A phenylalanine lies on a strand among several arginines, an oily ring in a largely charged site. It belongs to the target, a head-tail adaptor protein from Cytobacillus.

Target sequence: MKKDKTGYIYTQVVLRDEEGNVITDDYGRPVMDYIPNIPFIIRSWQPYSPQMASDRYAIRVPEVNYRFFSDPDDRLDFKVRFSFRGNDYRIEYPLKYERHYEILITELKK

Starting binder, a 94-residue minibinder: SREEIMREIAEAFEEFQRLQQEVMDELADYLKDKGLKNAGDVMAVLNYALSGNETPEQRAQRLELPSFLDYIQGLMQDNLEEFVDFAEEKLAQL

Backbone model:
Amino acid sequence: MKKDKTGYIYTQVVLRDEEGNVITDDYGRPVMDYIPNIPFIIRSWQPYSPQMASDRYAIRVPEVNYRFFSDPDDRLDFKVRFSFRGNDYRIEYPLKYERHYEILITELKK
Amino acid sequence: SREEIMREIAEAFEEFQRLQQEVMDELADYLKDKGLKNAGDVMAVLNYALSGNETPEQRAQRLELPSFLDYIQGLMQDNLEEFVDFAEEKLAQL
Repeated sequence: MKKDKTGYIYTQVVLRDEEGNVITDDYGRPVMDYIPNIPFIIRSWQPYSPQMASDRYAIRVPEVNYRFFSDPDDRLDFKVRFSFRGNDYRIEYPLKYERHYEILITELKK
Repeated sequence: SREEIMREIAEAFEEFQRLQQEVMDELADYLKDKGLKNAGDVMAVLNYALSGNETPEQRAQRLELPSFLDYIQGLMQDNLEEFVDFAEEKLAQL
């Protein structure tokens, strides 16, 4: 296996110390982090463009620069952030079909 | 050894063929589920917009079908790239 095809969906998680204890703020509330956490498989990752989306689907997605396909997965939805091969992305338009998703995305600059 | 490397490539090629057959089976199952029995049926769907009286269901099908075909093509390409990358890495060991 040569290339990693795994993306990681960002989720909020409770921060824990080395002993597994929940880290809390001054008010006793859990401190949360937002990390790439849940794995999913990315298929056929390709450059894409707003013009391609307009031509094909008559939709307006001005920030789109990549597209991939996946199995149907309710976790992959509008505005969801994920990490793939060291870069972060946001879902701009999920085309949801019974047997597959086609997902239009933009790269997020850190 | 040379013999072992060539055997590993041959085994990887057999797996690639199996994976491509799985993708083709997925395509065939999709077409059967959608009642698309031949290339004429596929072309009719792709041309629904030309009638001037396309229903919302026809539009949904017209947009979904090319997306699914692209998905299928992408799976086949992914499988091919994985095999080629593996074979090239192994051949470089000779």

Every structure and outcome here comes from computer prediction, with nothing measured in an assay.

The binder's third helix runs past that ring, the target's F69, and also meets target R43, R56, Y57, Y97 and H100. Its first helix faces the target's R99 loop. Each trial alters the running best, initially the starting design.

In trial 1, R59D decreases the binder's predicted affinity. The arginine, on the third helix, only grazes target Y57, and the aspartate finds no lasting partner. The pose shifts, gaining some contacts but losing those of binder P66, F68 and Y71 with target R56, R99 and H100, respectively. The cost may lie in that rearrangement.

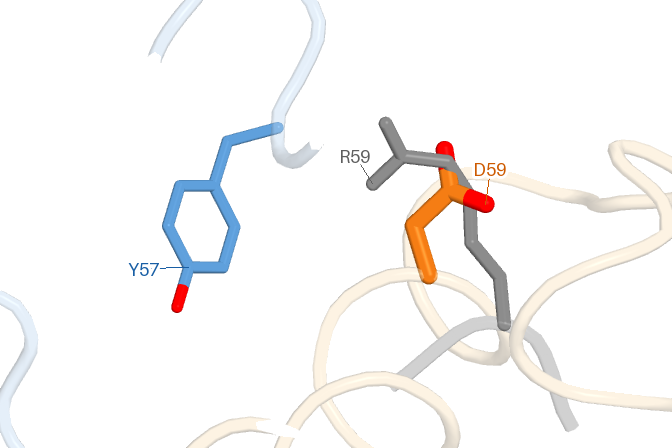
R59D beside target Y57, with the old side chain gray, the new one orange and target residues blue. These views use one predicted model apiece and draw its polar contacts as dashes; the text goes by what most predictions agree on, which may be fewer bonds.

Trial 2 makes D78E, and computed affinity goes up. Farther along the same helix, the aspartate forms a salt bridge with target K5 and a hydrogen bond to the backbone of target S44. Glutamate keeps that bond, adds one to the S44 side chain and rests against target R43, while binder E82 takes over K5. The extra carbon plausibly improves the reach to this strand. D78E is carried forward.

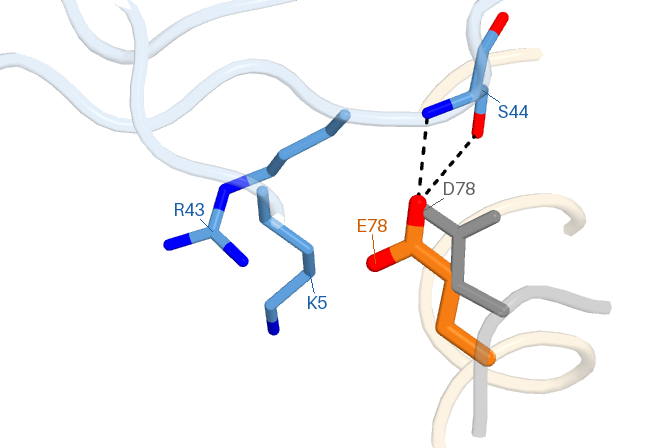
D78E with target K5, R43 and S44.

Relative to the running best, Y71F in trial 3 is predicted to bind about the same. The tyrosine, midway along the third helix, touches target F69 and H100 and hydrogen-bonds to the target's D71. Phenylalanine cannot make that bond and settles against target R43, S44 and F69. The trade appears even, and tyrosine stays.

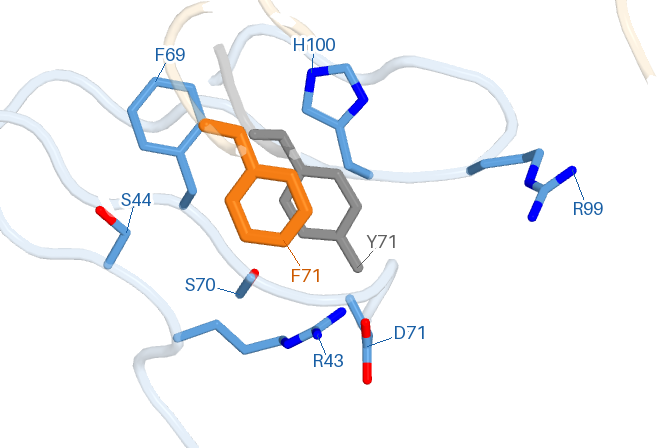
Y71F with target R43, S44, F69, D71 and H100.

Once E64Y and E78Q are introduced in trial 4, the modelled binder becomes weaker. Where E64 touches only target Y97, tyrosine spreads along the loop from Y97 to H100. Q78 trades the hydrogen bonds with target S44 for bonds to the backbone on either side. Meanwhile, binder R59 and L63 leave target Y57, and binder S67 loses its bond to target H100. Those losses may outweigh the gains, but neither substitution can be blamed individually.

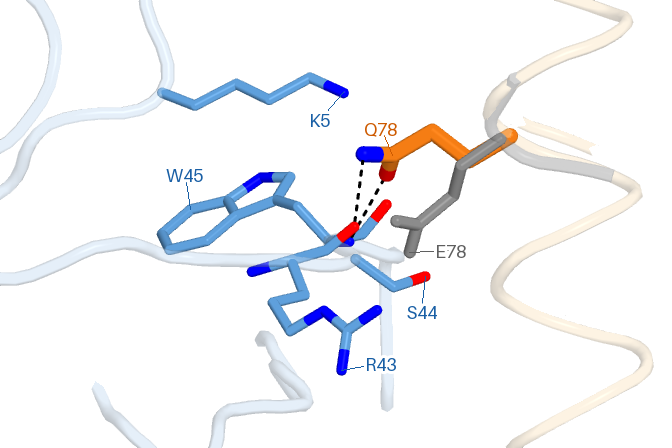
E78Q with target K5, R43, S44 and W45, the old binder laid onto the new pose.

Trial 5's E64D lowers predicted affinity. The shorter acid leaves target Y97 and bonds to the backbone of target E98, bringing two negative charges together. Binder R59 and L63 again let go of target Y57. Glutamate seems better placed to lie against Y97 without disturbing its neighbors.

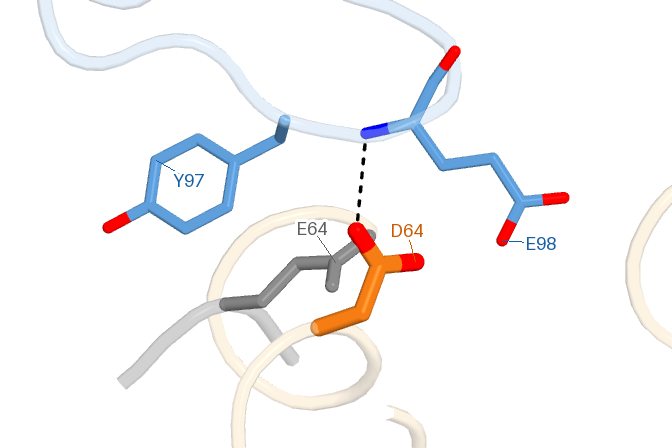
E64D with target Y97 and E98.

Trial 6 brings Y30H to the first helix, and computed affinity falls. Both rings lean against target R99, so the contacts do not explain the drop.

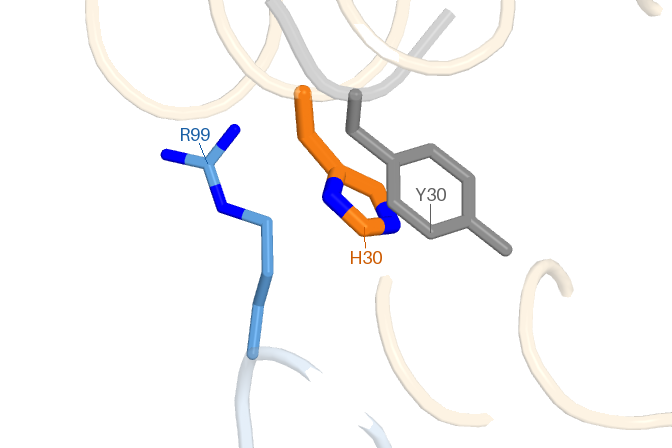
Y30H beside target R99.

With P66Y and D85M, trial 7 is expected to bind better than the running best. Proline contacts target R56 through a backbone hydrogen bond, whereas tyrosine lies against that arginine, a pairing that generally suits aromatic rings. Position 85, near the end of the third helix, has no stable partner before or after. Binder K34 gains a salt bridge with target E98, and binder D70 trades target F69 for Q46 and R67. Removing a proline may also steady the helix, though neither substitution is tested alone. Both are kept.

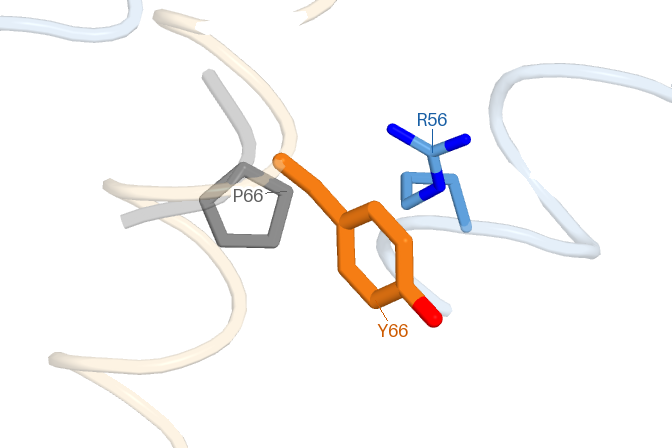
P66Y beside target R56.

When Y71F returns in trial 8, the binder becomes tighter in the model. In this background the tyrosine already sits against target R43, S44 and F69, without its hydrogen bond to target D71. Phenylalanine keeps the same neighbors, so it may be shedding a hydroxyl that no longer contributes. Binder E26 and L75 also engage target R43, although binder E78 loses a salt bridge with target K5. Y71F joins the running best.

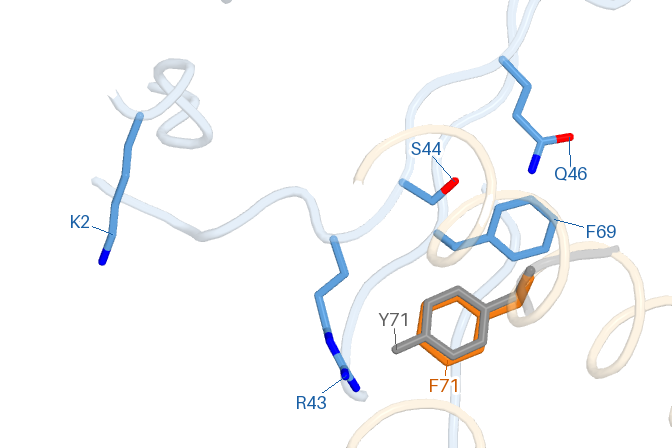
Y71F with target K2, R43, S44, Q46 and F69.

In trial 9, L75F leaves predicted affinity essentially unchanged. One helical turn beyond F71, either side chain rests against target R43. Salt bridges are gained at target K5 and lost at target R99, with no apparent net benefit, so leucine stays.

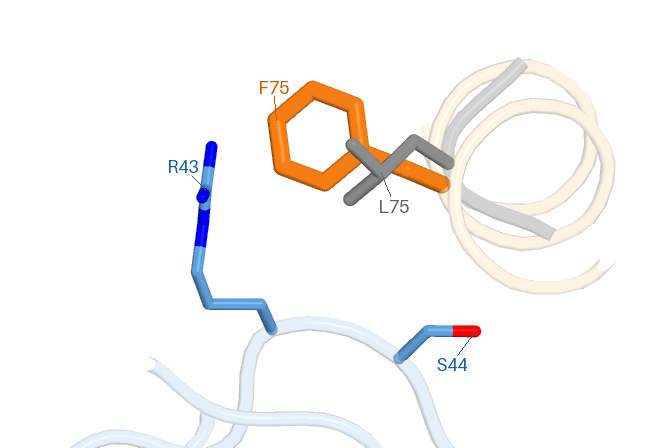
L75F with target R43 and S44.

Trial 10 makes S67Y, and computed affinity drops steeply. The small serine tucks against target Y97 and hydrogen-bonds to target H100 and E102. Tyrosine gives up both bonds and reaches over to target R56 and Y57, which lose their contacts with binder L63. The ring is probably too bulky for this polar niche.

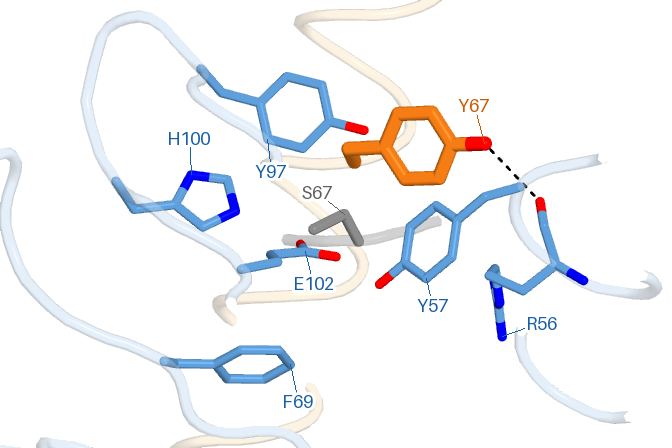
S67Y with target R56, Y57, Y97, H100 and E102.

Against the running best, D29Y in trial 11 is predicted to bind much the same. The first helix loses a salt bridge with target R99, and the tyrosine finds no regular partner. Neighboring binder Y30 regains contact with R99, which may compensate. The substitution is not kept.

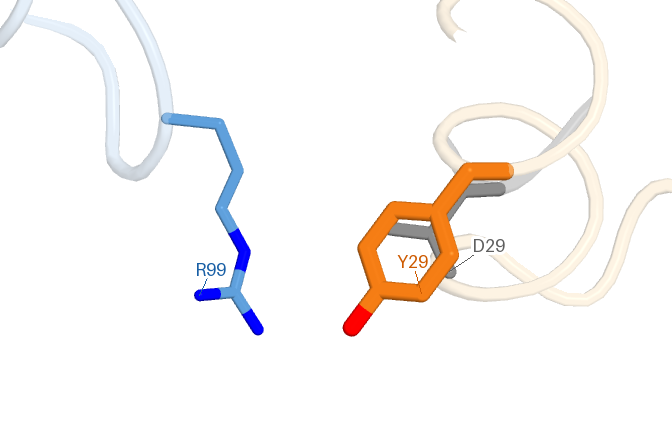
D29Y beside target R99.

Once L63I and E78M go in for trial 12, the modelled binder becomes far weaker. Leucine lies across target R56 and Y57, while isoleucine, branched closer to the backbone, merely brushes target Y97. Methionine touches target K5, R43 and S44 but lacks the glutamate's hydrogen bonds to S44 and the W45 backbone. Binder S67 also loses its bond to target H100. Either substitution, or both, could be responsible.

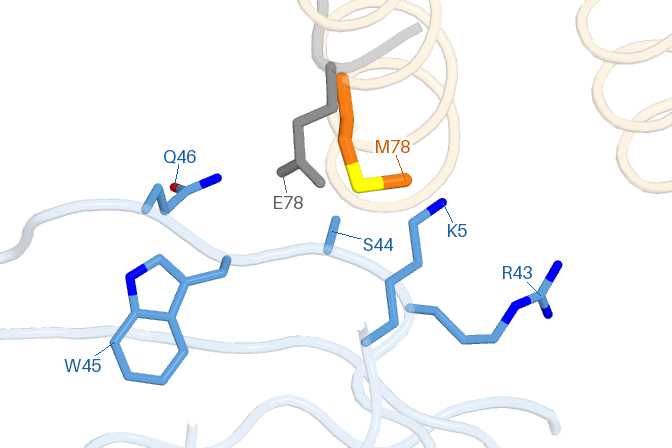
E78M with target K5, R43, S44, W45 and Q46.

Trial 13's E78S does not appreciably alter predicted affinity. Serine makes no sustained contact, so the glutamate's bonds to target S44 and W45 look dispensable in this background, despite the earlier gain from D78E. That casts suspicion on L63I in the previous trial, although methionine could carry its own penalty. E78 remains.

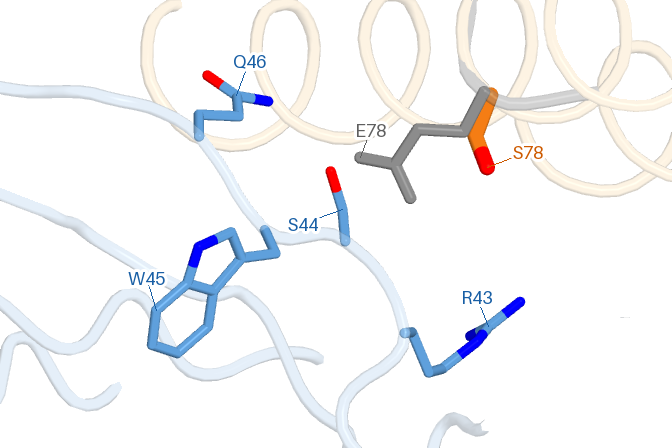
E78S with target R43, S44, W45 and Q46.

Trial 14 makes F86L, and computed affinity holds level. At the far end of the third helix, both side chains only skim target M1, apparently too lightly to matter. F86 stays.

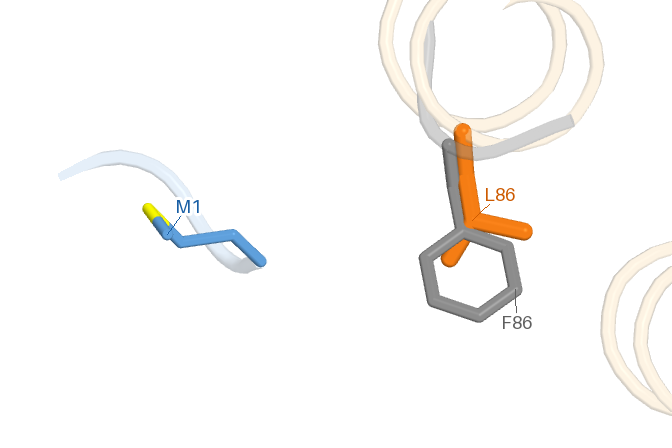
F86L beside target M1.

With D29E and L75K, trial 15 is expected to bind far worse than the running best. E29 preserves the salt bridge with target R99. Lysine, replacing the leucine against target R43, gains a salt bridge with target D71 but puts a positive charge beside the arginine, which loses its salt bridge with binder E26. Repulsion is a plausible cause, though this pair alone cannot establish it.

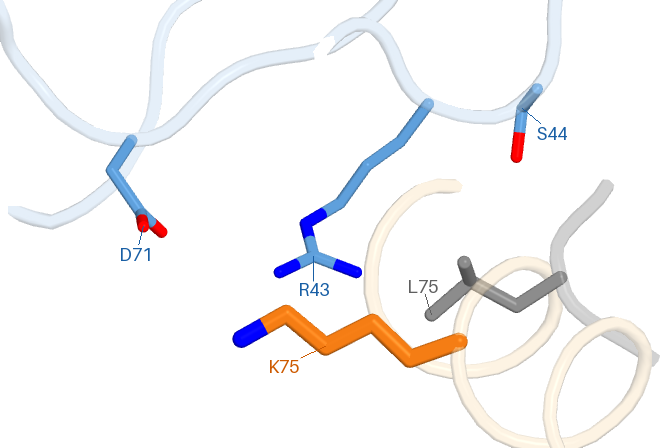
L75K with target R43, S44 and D71.

When D29E is introduced alone in trial 16, the modelled binder is neither tighter nor weaker. This time the glutamate has no persistent contact with target R99, while binder Y30 moves against it. D29 stays, and the result points to L75K as the likely source of the preceding loss.

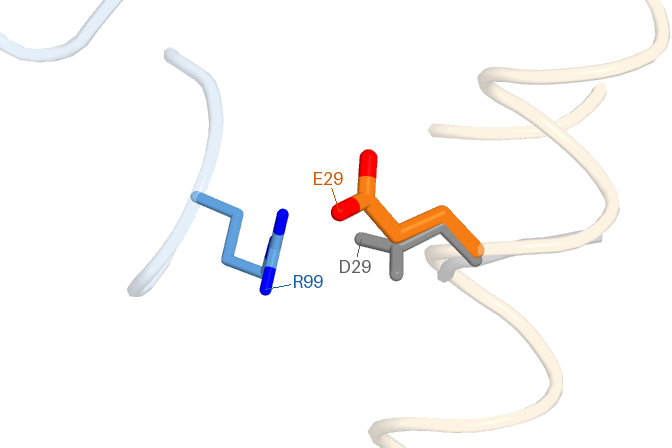
D29E beside target R99.

In trial 17, F71D sharply decreases predicted affinity. The phenylalanine fills the space against target R43, S44 and F69. With aspartate, the binder cannot be placed reliably, so there are no new contacts to interpret. A short, charged side chain presumably cannot replace the ring's nonpolar surface, even with an arginine nearby.

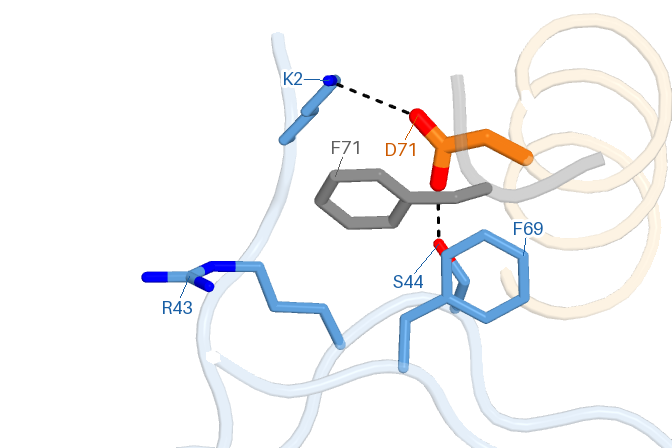
F71D with target K2, R43, S44 and F69.

The overall best comes from trial 8 and carries P66Y, Y71F, D78E and D85M. Its interface is modelled with confidence, and it is predicted to bind far better than the starting design.

Final sequence: SREEIMREIAEAFEEFQRLQQEVMDELADYLKDKGLKNAGDVMAVLNYALSGNETPEQRAQRLELYSFLDFIQGLMQENLEEFVMFAEEKLAQL

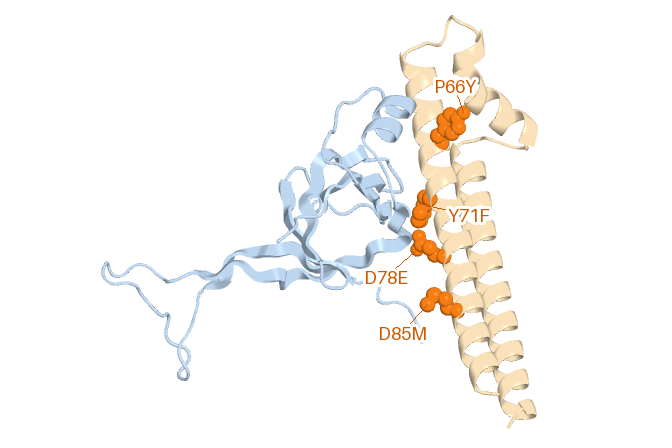
The final complex, with the target pale blue, the binder pale orange and side chains that differ from the start as orange spheres.

For this target, the predictions favor an interface carried by the binder's third helix. Position 71 wants an aromatic ring against target R43, S44 and F69, preferably phenylalanine in the final background. Position 67 suits a small hydrogen-bonding residue at target H100 and E102, and position 75 a nonpolar one, leucine or phenylalanine, beside target R43. The best design also holds target R56 and Y57 with L63, Y66, R59 and D70, and target Y97 with E64, though not all of these roles are isolated. On the first helix, tyrosine is preferred to histidine at 30, near target R99.

Positions 29 and 86 tolerate the substitutions tried, and 78 accepts serine, although glutamate outperforms aspartate there. The predictions argue against bulk at 67, aspartate at 59, 64 or 71, and probably positive charge at 75 and isoleucine at 63. Several of the designs predicted to be weaker lose their hold on target Y57, so a new contact is worth weighing against those it displaces.